Engineer: The target is an Hpt domain-containing protein from Sulfurimonas, possibly just one domain of it, and the binder is a 90-residue minibinder.

Target sequence: MNYLINLKDIADELDFDVEDVEMIMDSFMEESKSNLKQLKIAVESNDIEQITQSSHAIKGSASNILLNDITSAAKEIEDNTREGNSIDYMGKYIKLEKLLQGLIDEE

Starting binder: SILERLGRLPGGSAETLLNLSVAFVRTGGRSKLAAEAILRSLREFSPADREEFVRLVREYAEEEGIDKEKEAALRLIAAFIRALEEAERQ

Co-folded model of the target and the binder:
């Protein structure tokens, strides 16, 4: 997969080889696409518990590979659901989707 | 599948955590940031989810044709869970 971000910087921080970081990124992208689909469905159905769970999963995996912008965007969604706040979850989902799309050069 | 069930646990995607742990094992366990990331992910697991993770690890390890590198990483995660639980009791 062609990543638009500098995997070498992540590799240097983690003291890993770039190939290992790429392996981690590949699994992150596959699982995050699945979690993002579940998040969209949950937002569309106003299923607050599923919004929490899906955003939590994205936050956790993004933080594991130091993707700070994605971690923060997912954390915002999760925190608001746990606090019972009514915010524009669809708008926040769209922001998170765009950040994830920005990691790769599609096709 | 067992990996899909692992992926639904809180604290992050299990396959991403597994691959982070594989890289950690491959590099001799030297990365402090990776160790901290693994532990941070595991702290978000409830006791029930930690038990489920360990159970799924054992089921995966009993399958024929398993990836030995993934097995070693899964055993490492299980050891991290035990260490984390011991630290939480203190």
């Amino acid at each position: 997969m062609n990543y638009l971000i500098n995997l070498k910087d992540i590799a240097d921080e983690l003291d890993f080889d770039v190939e290992d970081v790429e392996m981690i990124m590949d699994s992150f992208m596959e699982e995050s696409k699945s979690n993002l689909k579940q998040l969209k469905i949950a937002v569309e159905s106003n299923d607050i518990e599923q919004i929490t769970q899906s955003s939590h999963a994205i936050k956790g995996s993004a933080s594991n590979i130091l993707l700070n912008d994605i971690t923060s965007a997912a954390k915002e969604i999760e925190d608001n659901t746990r606090e019972g706040n009514s915010i524009d979850y669809m708008g926040k989902y769209i922001k998170l989707e765009k950040l994830l799309q920005g990691l790769i050069d599609e096709e | 599948s067992i990996l899909e069930r692992l992926g639904r646990l809180p604290g992050g995607s299990a396959e991403t955590l597994l691959n982070l742990s594989v890289a950690f094992v491959r590099t001799g366990g030297r990365s402090k940031l990776a160790a901290e990331a693994i532990l941070r992910s595991l702290r978000e697991f409830s006791p029930a989810d930690r038990e489920e993770f360990v159970r799924l690890v054992r089921e995966y390890a009993e399958e024929e044709g398993i990836d030995k590198e993934k097995e070693a990483a899964l055993r490492l995660i299980a050891a991290f869970i035990r260490a984390l639980e011991e630290a939480e009791r203190q």

Where is the site?

Analyst: It is mostly helical, covering parts of target residues Glu13 to Asn35 and His56 to Leu66, with Asp15, Phe16 and Leu66 in loops. The binder meets it mainly through helices 2 and 3. All structures and outcomes here are a model's predictions, plausible but never measured.

Engineer: The starting design is the current lead, and the first candidate carries T16S, F24Y and E44N. On helix 2, Thr16 hydrogen-bonds to target Phe28 and Glu31, and Phe24 grazes target Phe16. On helix 3, Glu44 meets target His56 and Lys59. Does the candidate retain, exceed or fall short of the lead's binding?

Analyst: It is predicted to fall short. No reliable pose emerges, so the contacts cannot explain the loss or assign it to one mutation.

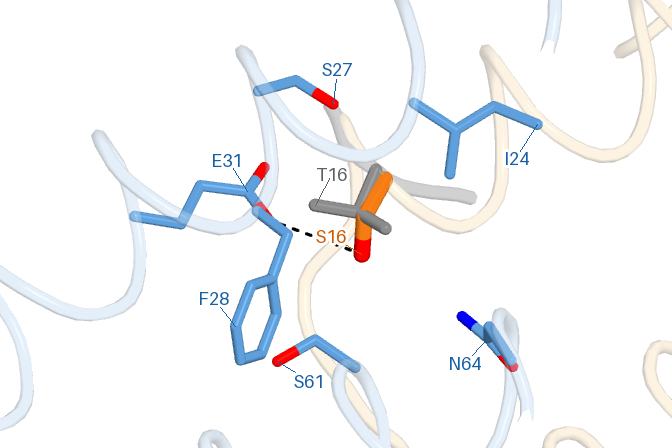
T16S near target Ser27, Phe28 and Glu31, with the old side chain gray, the new one orange and target residues blue. The close-ups each come from a single predicted structure, whose polar contacts are dashed; the discussion ignores those that don't recur across predictions.

Engineer: Take N19M, L20N and R26K, on helix 2. Asn19 contacts target Met23, Ile24 and Ser27, Leu20 rests on target Phe16, Ile24 and Asn64, and Arg26 forms a salt bridge with target Asp20. Does recognition improve?

Analyst: No, predicted recognition worsens greatly, and the pose is uncertain. A polar group replacing Leu20 among largely nonpolar neighbours may be costly, but it isn't tested alone.

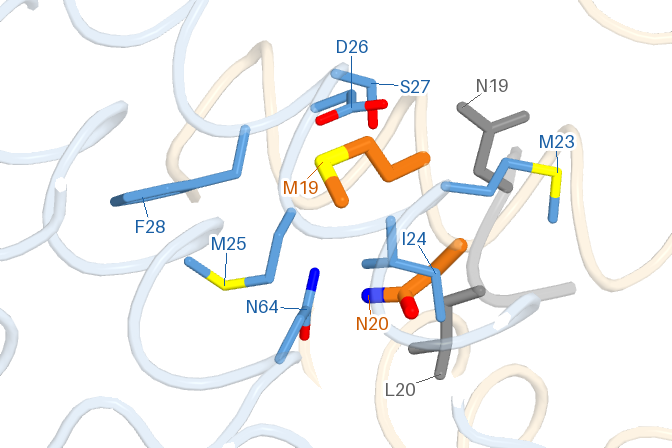
N19M and L20N laid onto the earlier design's pose, near target Met23, Ile24, Ser27 and Asn64.

Engineer: Thr27, on helix 2, lies against target Phe16. Is T27I good or bad for binding?

Analyst: Bad, by prediction. Isoleucine might seem a natural partner for an aromatic ring, but the model finds no dependable pose, leaving the cause open.

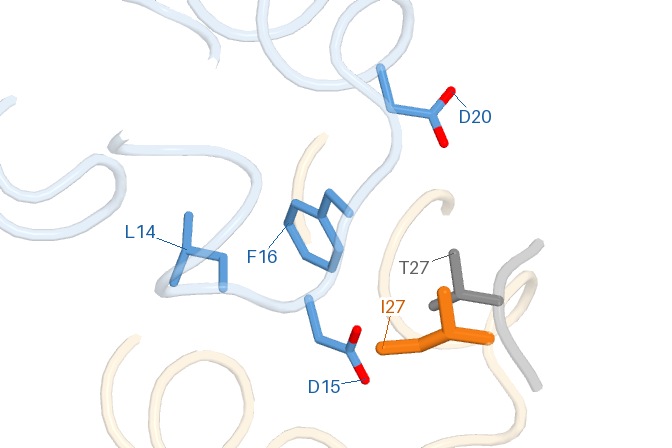
T27I near target Leu14, Asp15, Phe16 and Asp20.

Engineer: Binder Asn19 sits against target Met23 and Ile24 and hydrogen-bonds to target Ser27. How does N19L rank against the current lead?

Analyst: Far above it in predicted binding, so it becomes the current lead. Leu19 keeps the Met23 contact and gives up the hydrogen bond, which suggests this greasy patch prefers a nonpolar partner. Elsewhere, binder Phe24 settles on target Phe16, Arg30 pairs with target Asp15, and Ala37 meets target Asn64, although binder Glu15 and Thr16 each lose a hydrogen bond.

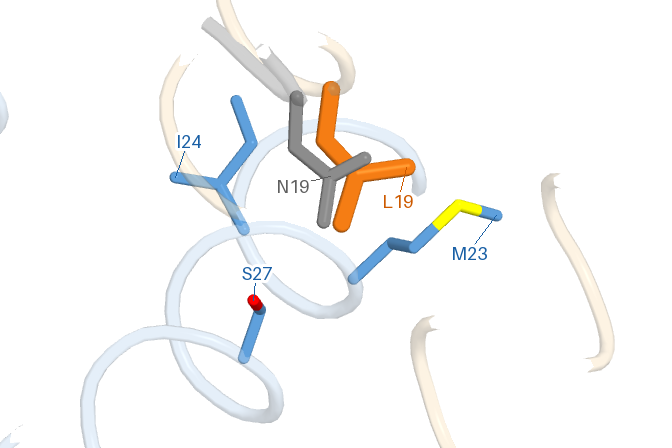
N19L beside target Met23, Ile24 and Ser27.

Engineer: Consider R5S, E15F and L33R. Arg5, on helix 1, has no lasting target contact, Glu15 on helix 2 brushes target Ser27, and Leu33 on helix 3 leans on target Leu66. Do they reduce binding?

Analyst: No, predicted binding increases, and all three join the current lead. Arg33 still touches Leu66 and adds a salt bridge to target Glu13. Phe15's backbone hydrogen-bonds to target Glu31, binder Thr16 gains bonds to target Ser27 and Phe28, and Ser5 has no steady contact. Removing an acid and adding a base plausibly suits this acidic surface, but the credit can't be divided.

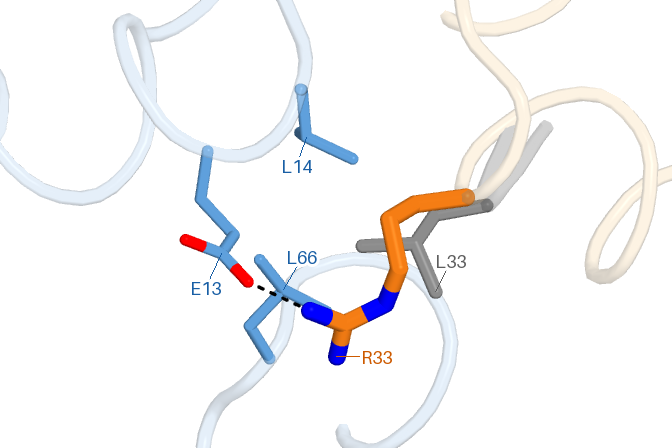
L33R beside target Glu13, Leu14 and Leu66.

Engineer: Ala83, on helix 5, makes no steady contact with the target. Is A83M neutral?

Analyst: Yes, computed binding is about the same, so the lead stays. Methionine makes no steady contact either, which probably explains it.

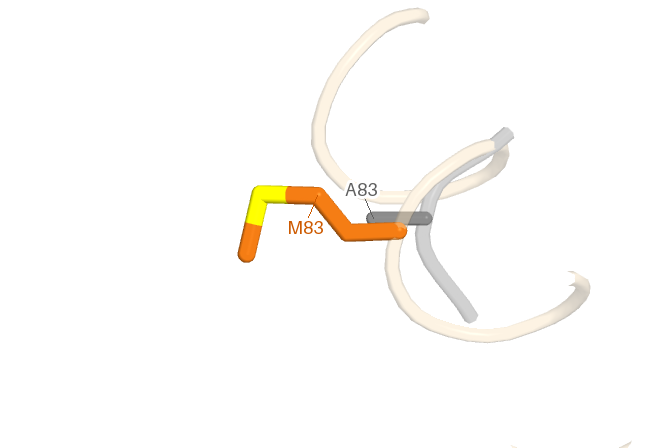
A83M, with no target residue close enough to draw.

Engineer: Now A23L, R26Y and R40I. Ala23 on helix 2 fits against target Phe16 and Asp20, Arg26 pairs with that Asp20, and Arg40 on helix 3 hydrogen-bonds to target Ser63 and Asn64. Is binding retained, exceeded or diminished?

Analyst: It is predicted to fall far short. Leu23 additionally reaches target Ile24, but Tyr26 and Ile40 hold no steady contacts. Losing both arginines' polar bonds is a likely cause, though the bulkier leucine could contribute.

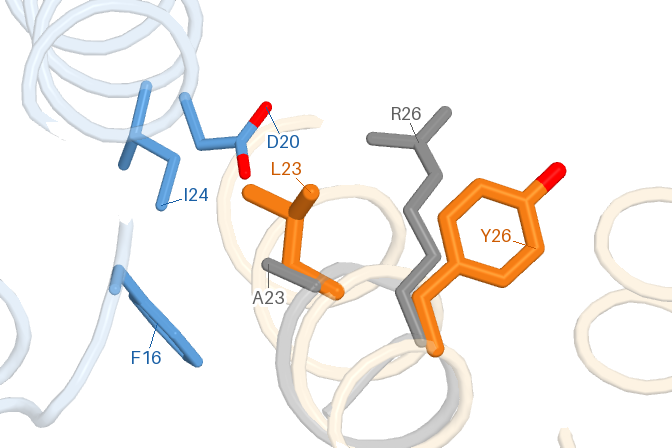
A23L and R26Y near target Phe16, Asp20 and Ile24.

Engineer: Binder Phe24 rests on target Phe16. Does F24L improve recognition?

Analyst: No, modelled recognition is much worse. Leucine only skims Phe16, so being hydrophobic seems insufficient here. A broad aromatic ring probably fills the space better.

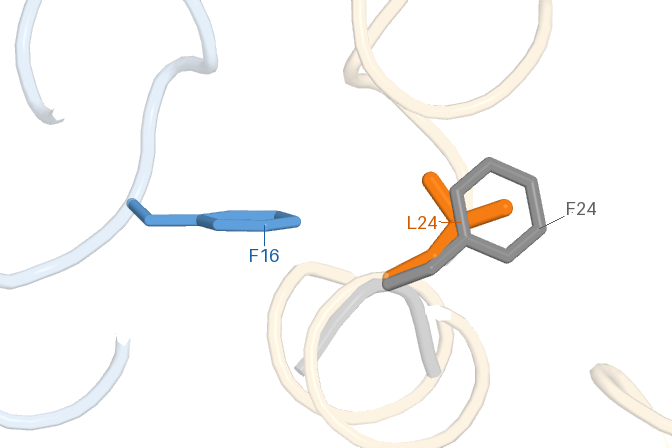
F24L beside target Phe16.

Engineer: What about T16S, F24H and R30E? Thr16 hydrogen-bonds to target Ser27, Phe28 and Glu31, Phe24 touches target Phe16, and Arg30, in a loop, pairs with target Asp15. Good or bad for binding?

Analyst: Very bad in the prediction, with no trustworthy pose. Glu30 would put like charges where a salt bridge was, but the other two mutations also disturb contacts and may share the blame.

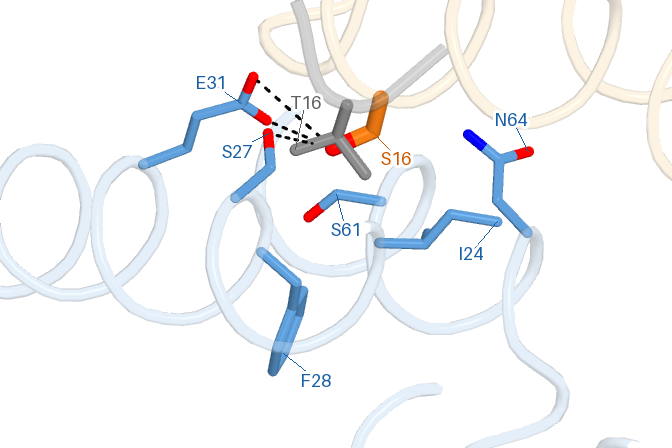
T16S near target Ile24, Ser27, Phe28 and Glu31.

Engineer: Binder Leu19 covers target Met23 and Ile24. Where does L19M rank?

Analyst: About level in predicted binding, and the lead keeps leucine. Met19 covers the same residues and reaches target Ser27, while binder Thr16 loses its bonds to that serine. Either nonpolar side chain seems to serve, which makes methionine a less likely culprit in the earlier N19M, L20N and R26K candidate.

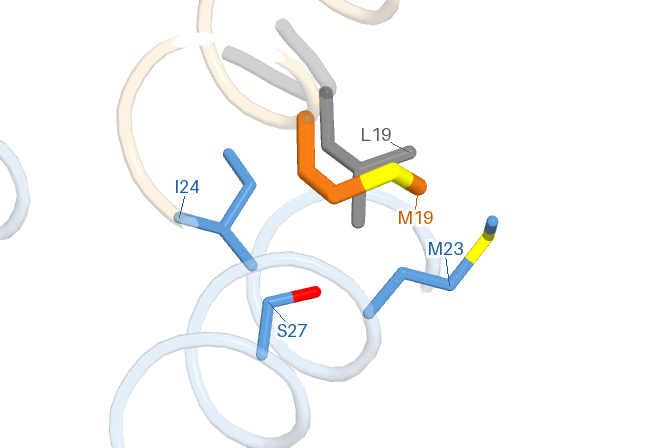
L19M beside target Met23, Ile24 and Ser27.

Engineer: Gly12, in the loop before helix 2, lightly touches target Glu31, Asn35 and Ala57. Does G12N reduce binding?

Analyst: No, predicted binding holds, and the lead is unchanged. Asn12 only brushes Glu31 and Asn35, so this position seems peripheral.

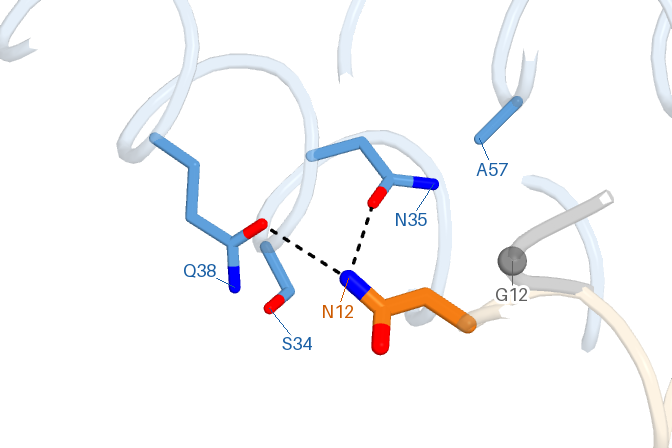
G12N near target Ser34, Asn35, Gln38 and Ala57.

Engineer: Take F24Y, A34V and S41D. Phe24 and, from helix 3, Ala34 both contact target Phe16. Ser41, also on helix 3, hydrogen-bonds to target Asn64. Is the combination neutral?

Analyst: Yes, roughly neutral by prediction, and it isn't carried forward. Tyr24 only grazes Phe16, but Val34 touches both Phe16 and target Leu14, and Asp41 keeps the bond to Asn64. Valine's extra packing may offset a loss at position 24, or tyrosine's ring may simply be adequate.

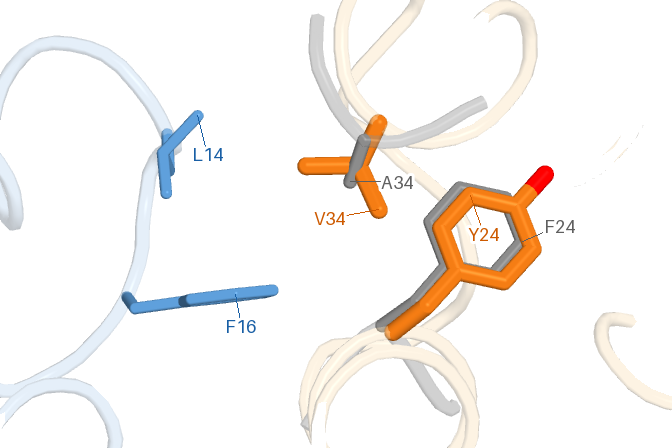
A34V and F24Y beside target Leu14 and Phe16.

Engineer: Next come S13W, A14G and S41L. Loop residue Ser13 skims target Glu31, Ala57 and Ser61, Ala14 on helix 2 skims Glu31, and Ser41 bonds to target Asn64. Does the candidate match, exceed or fall short of the current lead?

Analyst: It falls far short in predicted binding. Trp13 lies against Ala57 and Ser61, and Gly14 still skims Glu31, but Leu41 touches Asn64 without a hydrogen bond. Binder Thr16 also loses some contacts. The missing bond and a helix loosened by glycine are both possible causes.

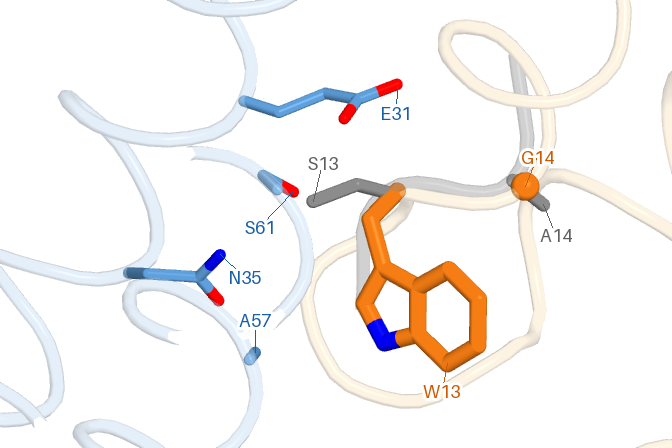
S13W and A14G near target Glu31, Asn35, Ala57 and Ser61.

Engineer: Binder Thr16 uses its side chain and backbone to bond with target Ser27, Phe28 and Glu31. Does T16G improve recognition?

Analyst: No, predicted recognition worsens. Gly16 keeps only a backbone bond to Ser27, and binder Phe15 loses its bond to Glu31, though binder Ser13 gains one. Threonine's hydroxyl and methyl probably anchor this end of helix 2. Serine keeps a hydroxyl, but appears only alongside other mutations, so its own effect is unknown.

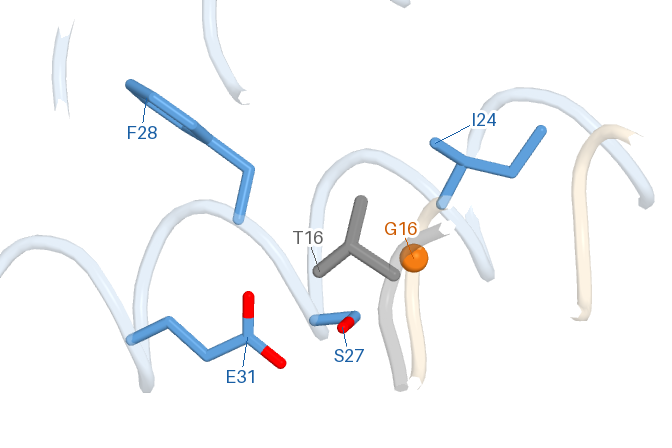
T16G beside target Ile24, Ser27, Phe28 and Glu31.

Engineer: Binder Arg40 hydrogen-bonds to target Ser63 and Asn64. Good or bad for binding: R40F?

Analyst: Very bad, the model predicts. Phe40 rests on Ser63 but makes neither bond, and hydrogen bonds shift around the start of helix 2. This spot appears to need a long polar side chain, consistent with the loss in the candidate containing R40I.

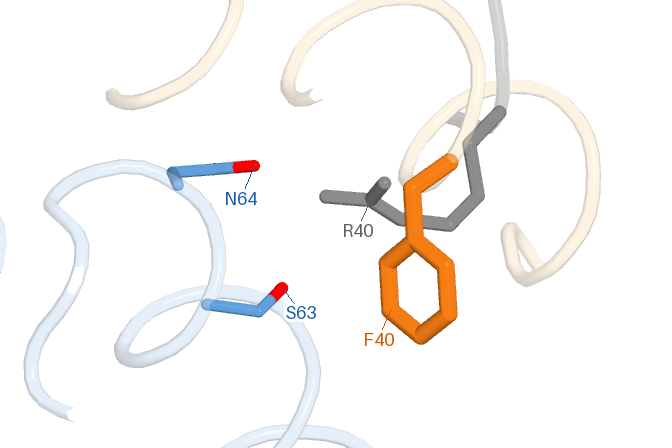
R40F beside target Ser63 and Asn64.

Engineer: Binder Ser41 also bonds to target Asn64. How does S41A rank?

Analyst: Below the current lead in predicted binding. Removing just the hydroxyl leaves no steady contact. The hydrogen bond probably matters: the candidate with aspartate keeps it and holds level, while those with alanine or leucine lose it and decline.

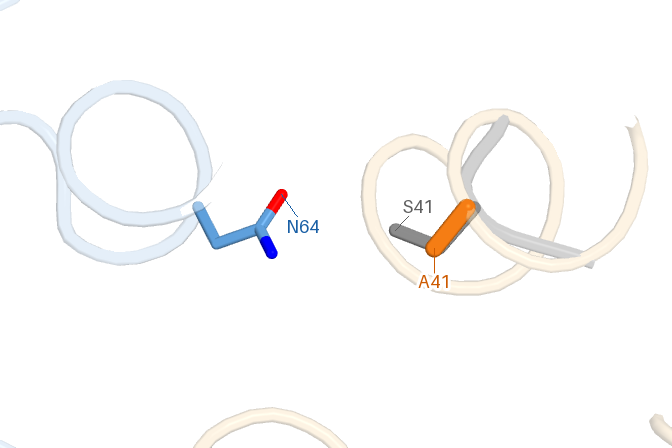
S41A beside target Asn64.

Engineer: Leu17, on helix 2, makes only glancing contact with target Asn64. Does L17P reduce binding?

Analyst: Yes, predicted binding drops sharply. Pro17 has no steady contact, and binder Arg33 leaves target Leu66. So small a contact hardly explains the drop. More likely proline, which lacks a backbone NH, distorts the helix beside Thr16.

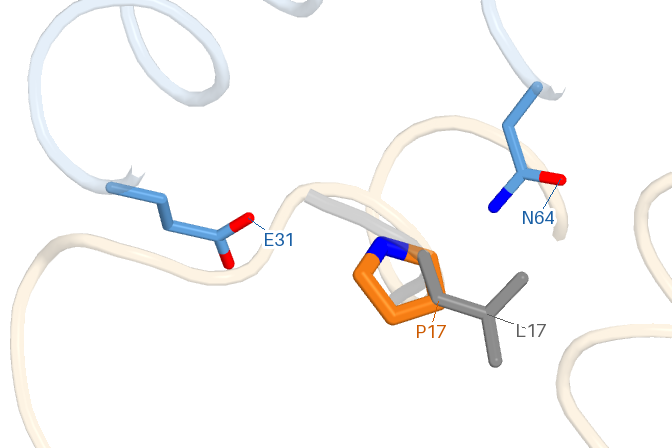
L17P near target Glu31 and Asn64.

Engineer: Consider G11R, F15A and L20E. Loop residue Gly11 brushes target Ala57, Phe15's backbone bonds to target Glu31, and Leu20 rests on target Asn64. Is this neutral?

Analyst: No, it is predicted to be highly detrimental, and no clear pose forms. Burying a charge at position 20 is a plausible cause, echoing the candidate with L20N, but neither isolates that position.

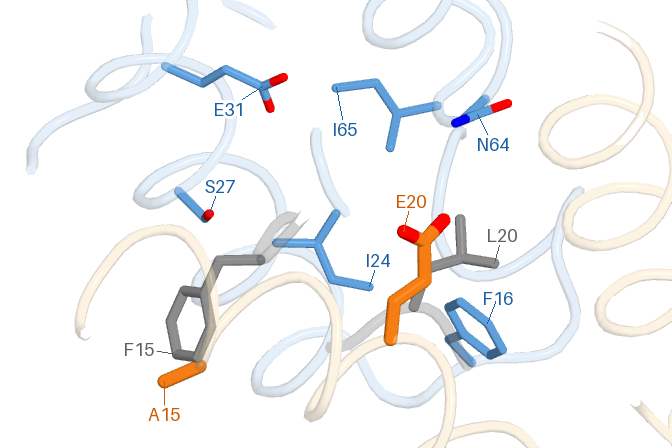
L20E and F15A near target Phe16, Ile24, Ser27, Glu31 and Asn64.

Engineer: Which design is best overall?

Analyst: The one carrying N19L together with R5S, E15F and L33R. Its predicted binding is far better than the starting design's, and its interface is confidently modelled.

Final binder: SILESLGRLPGGSAFTLLLLSVAFVRTGGRSKRAAEAILRSLREFSPADREEFVRLVREYAEEEGIDKEKEAALRLIAAFIRALEEAERQ

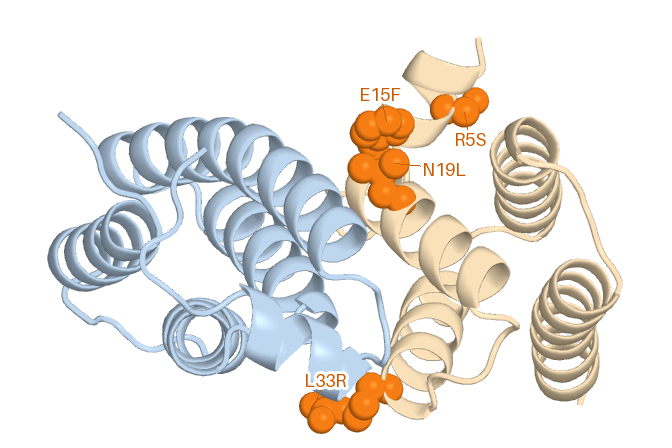
The final complex, with the target pale blue, the binder pale orange and side chains that differ from the start as orange spheres.

Engineer: What does this target want from a binder?

Analyst: The predictions favor a nonpolar centre ringed by polar bonds. On helix 2, that means leucine or methionine at 19 over target Met23 and Ile24, and phenylalanine at 24 against target Phe16, with binder Ala23 and Ala34 alongside. Thr16 anchors the helix at target Ser27, Phe28 and Glu31. On helix 3, they favor Arg40 for target Ser63 and Asn64, and a small hydrogen-bonding residue at 41 for Asn64.

Binder Arg26, Arg30 and Arg33 pair with target Asp20, Asp15 and Glu13 respectively, and Leu20 looks worth keeping, though these four positions change only in combinations. Positions 12 and 83 tolerate the substitutions tried. The predictions argue against glycine at 16, proline at 17, leucine at 24, isoleucine at 27, and nonpolar replacements that remove the hydrogen bonds at 40 or 41.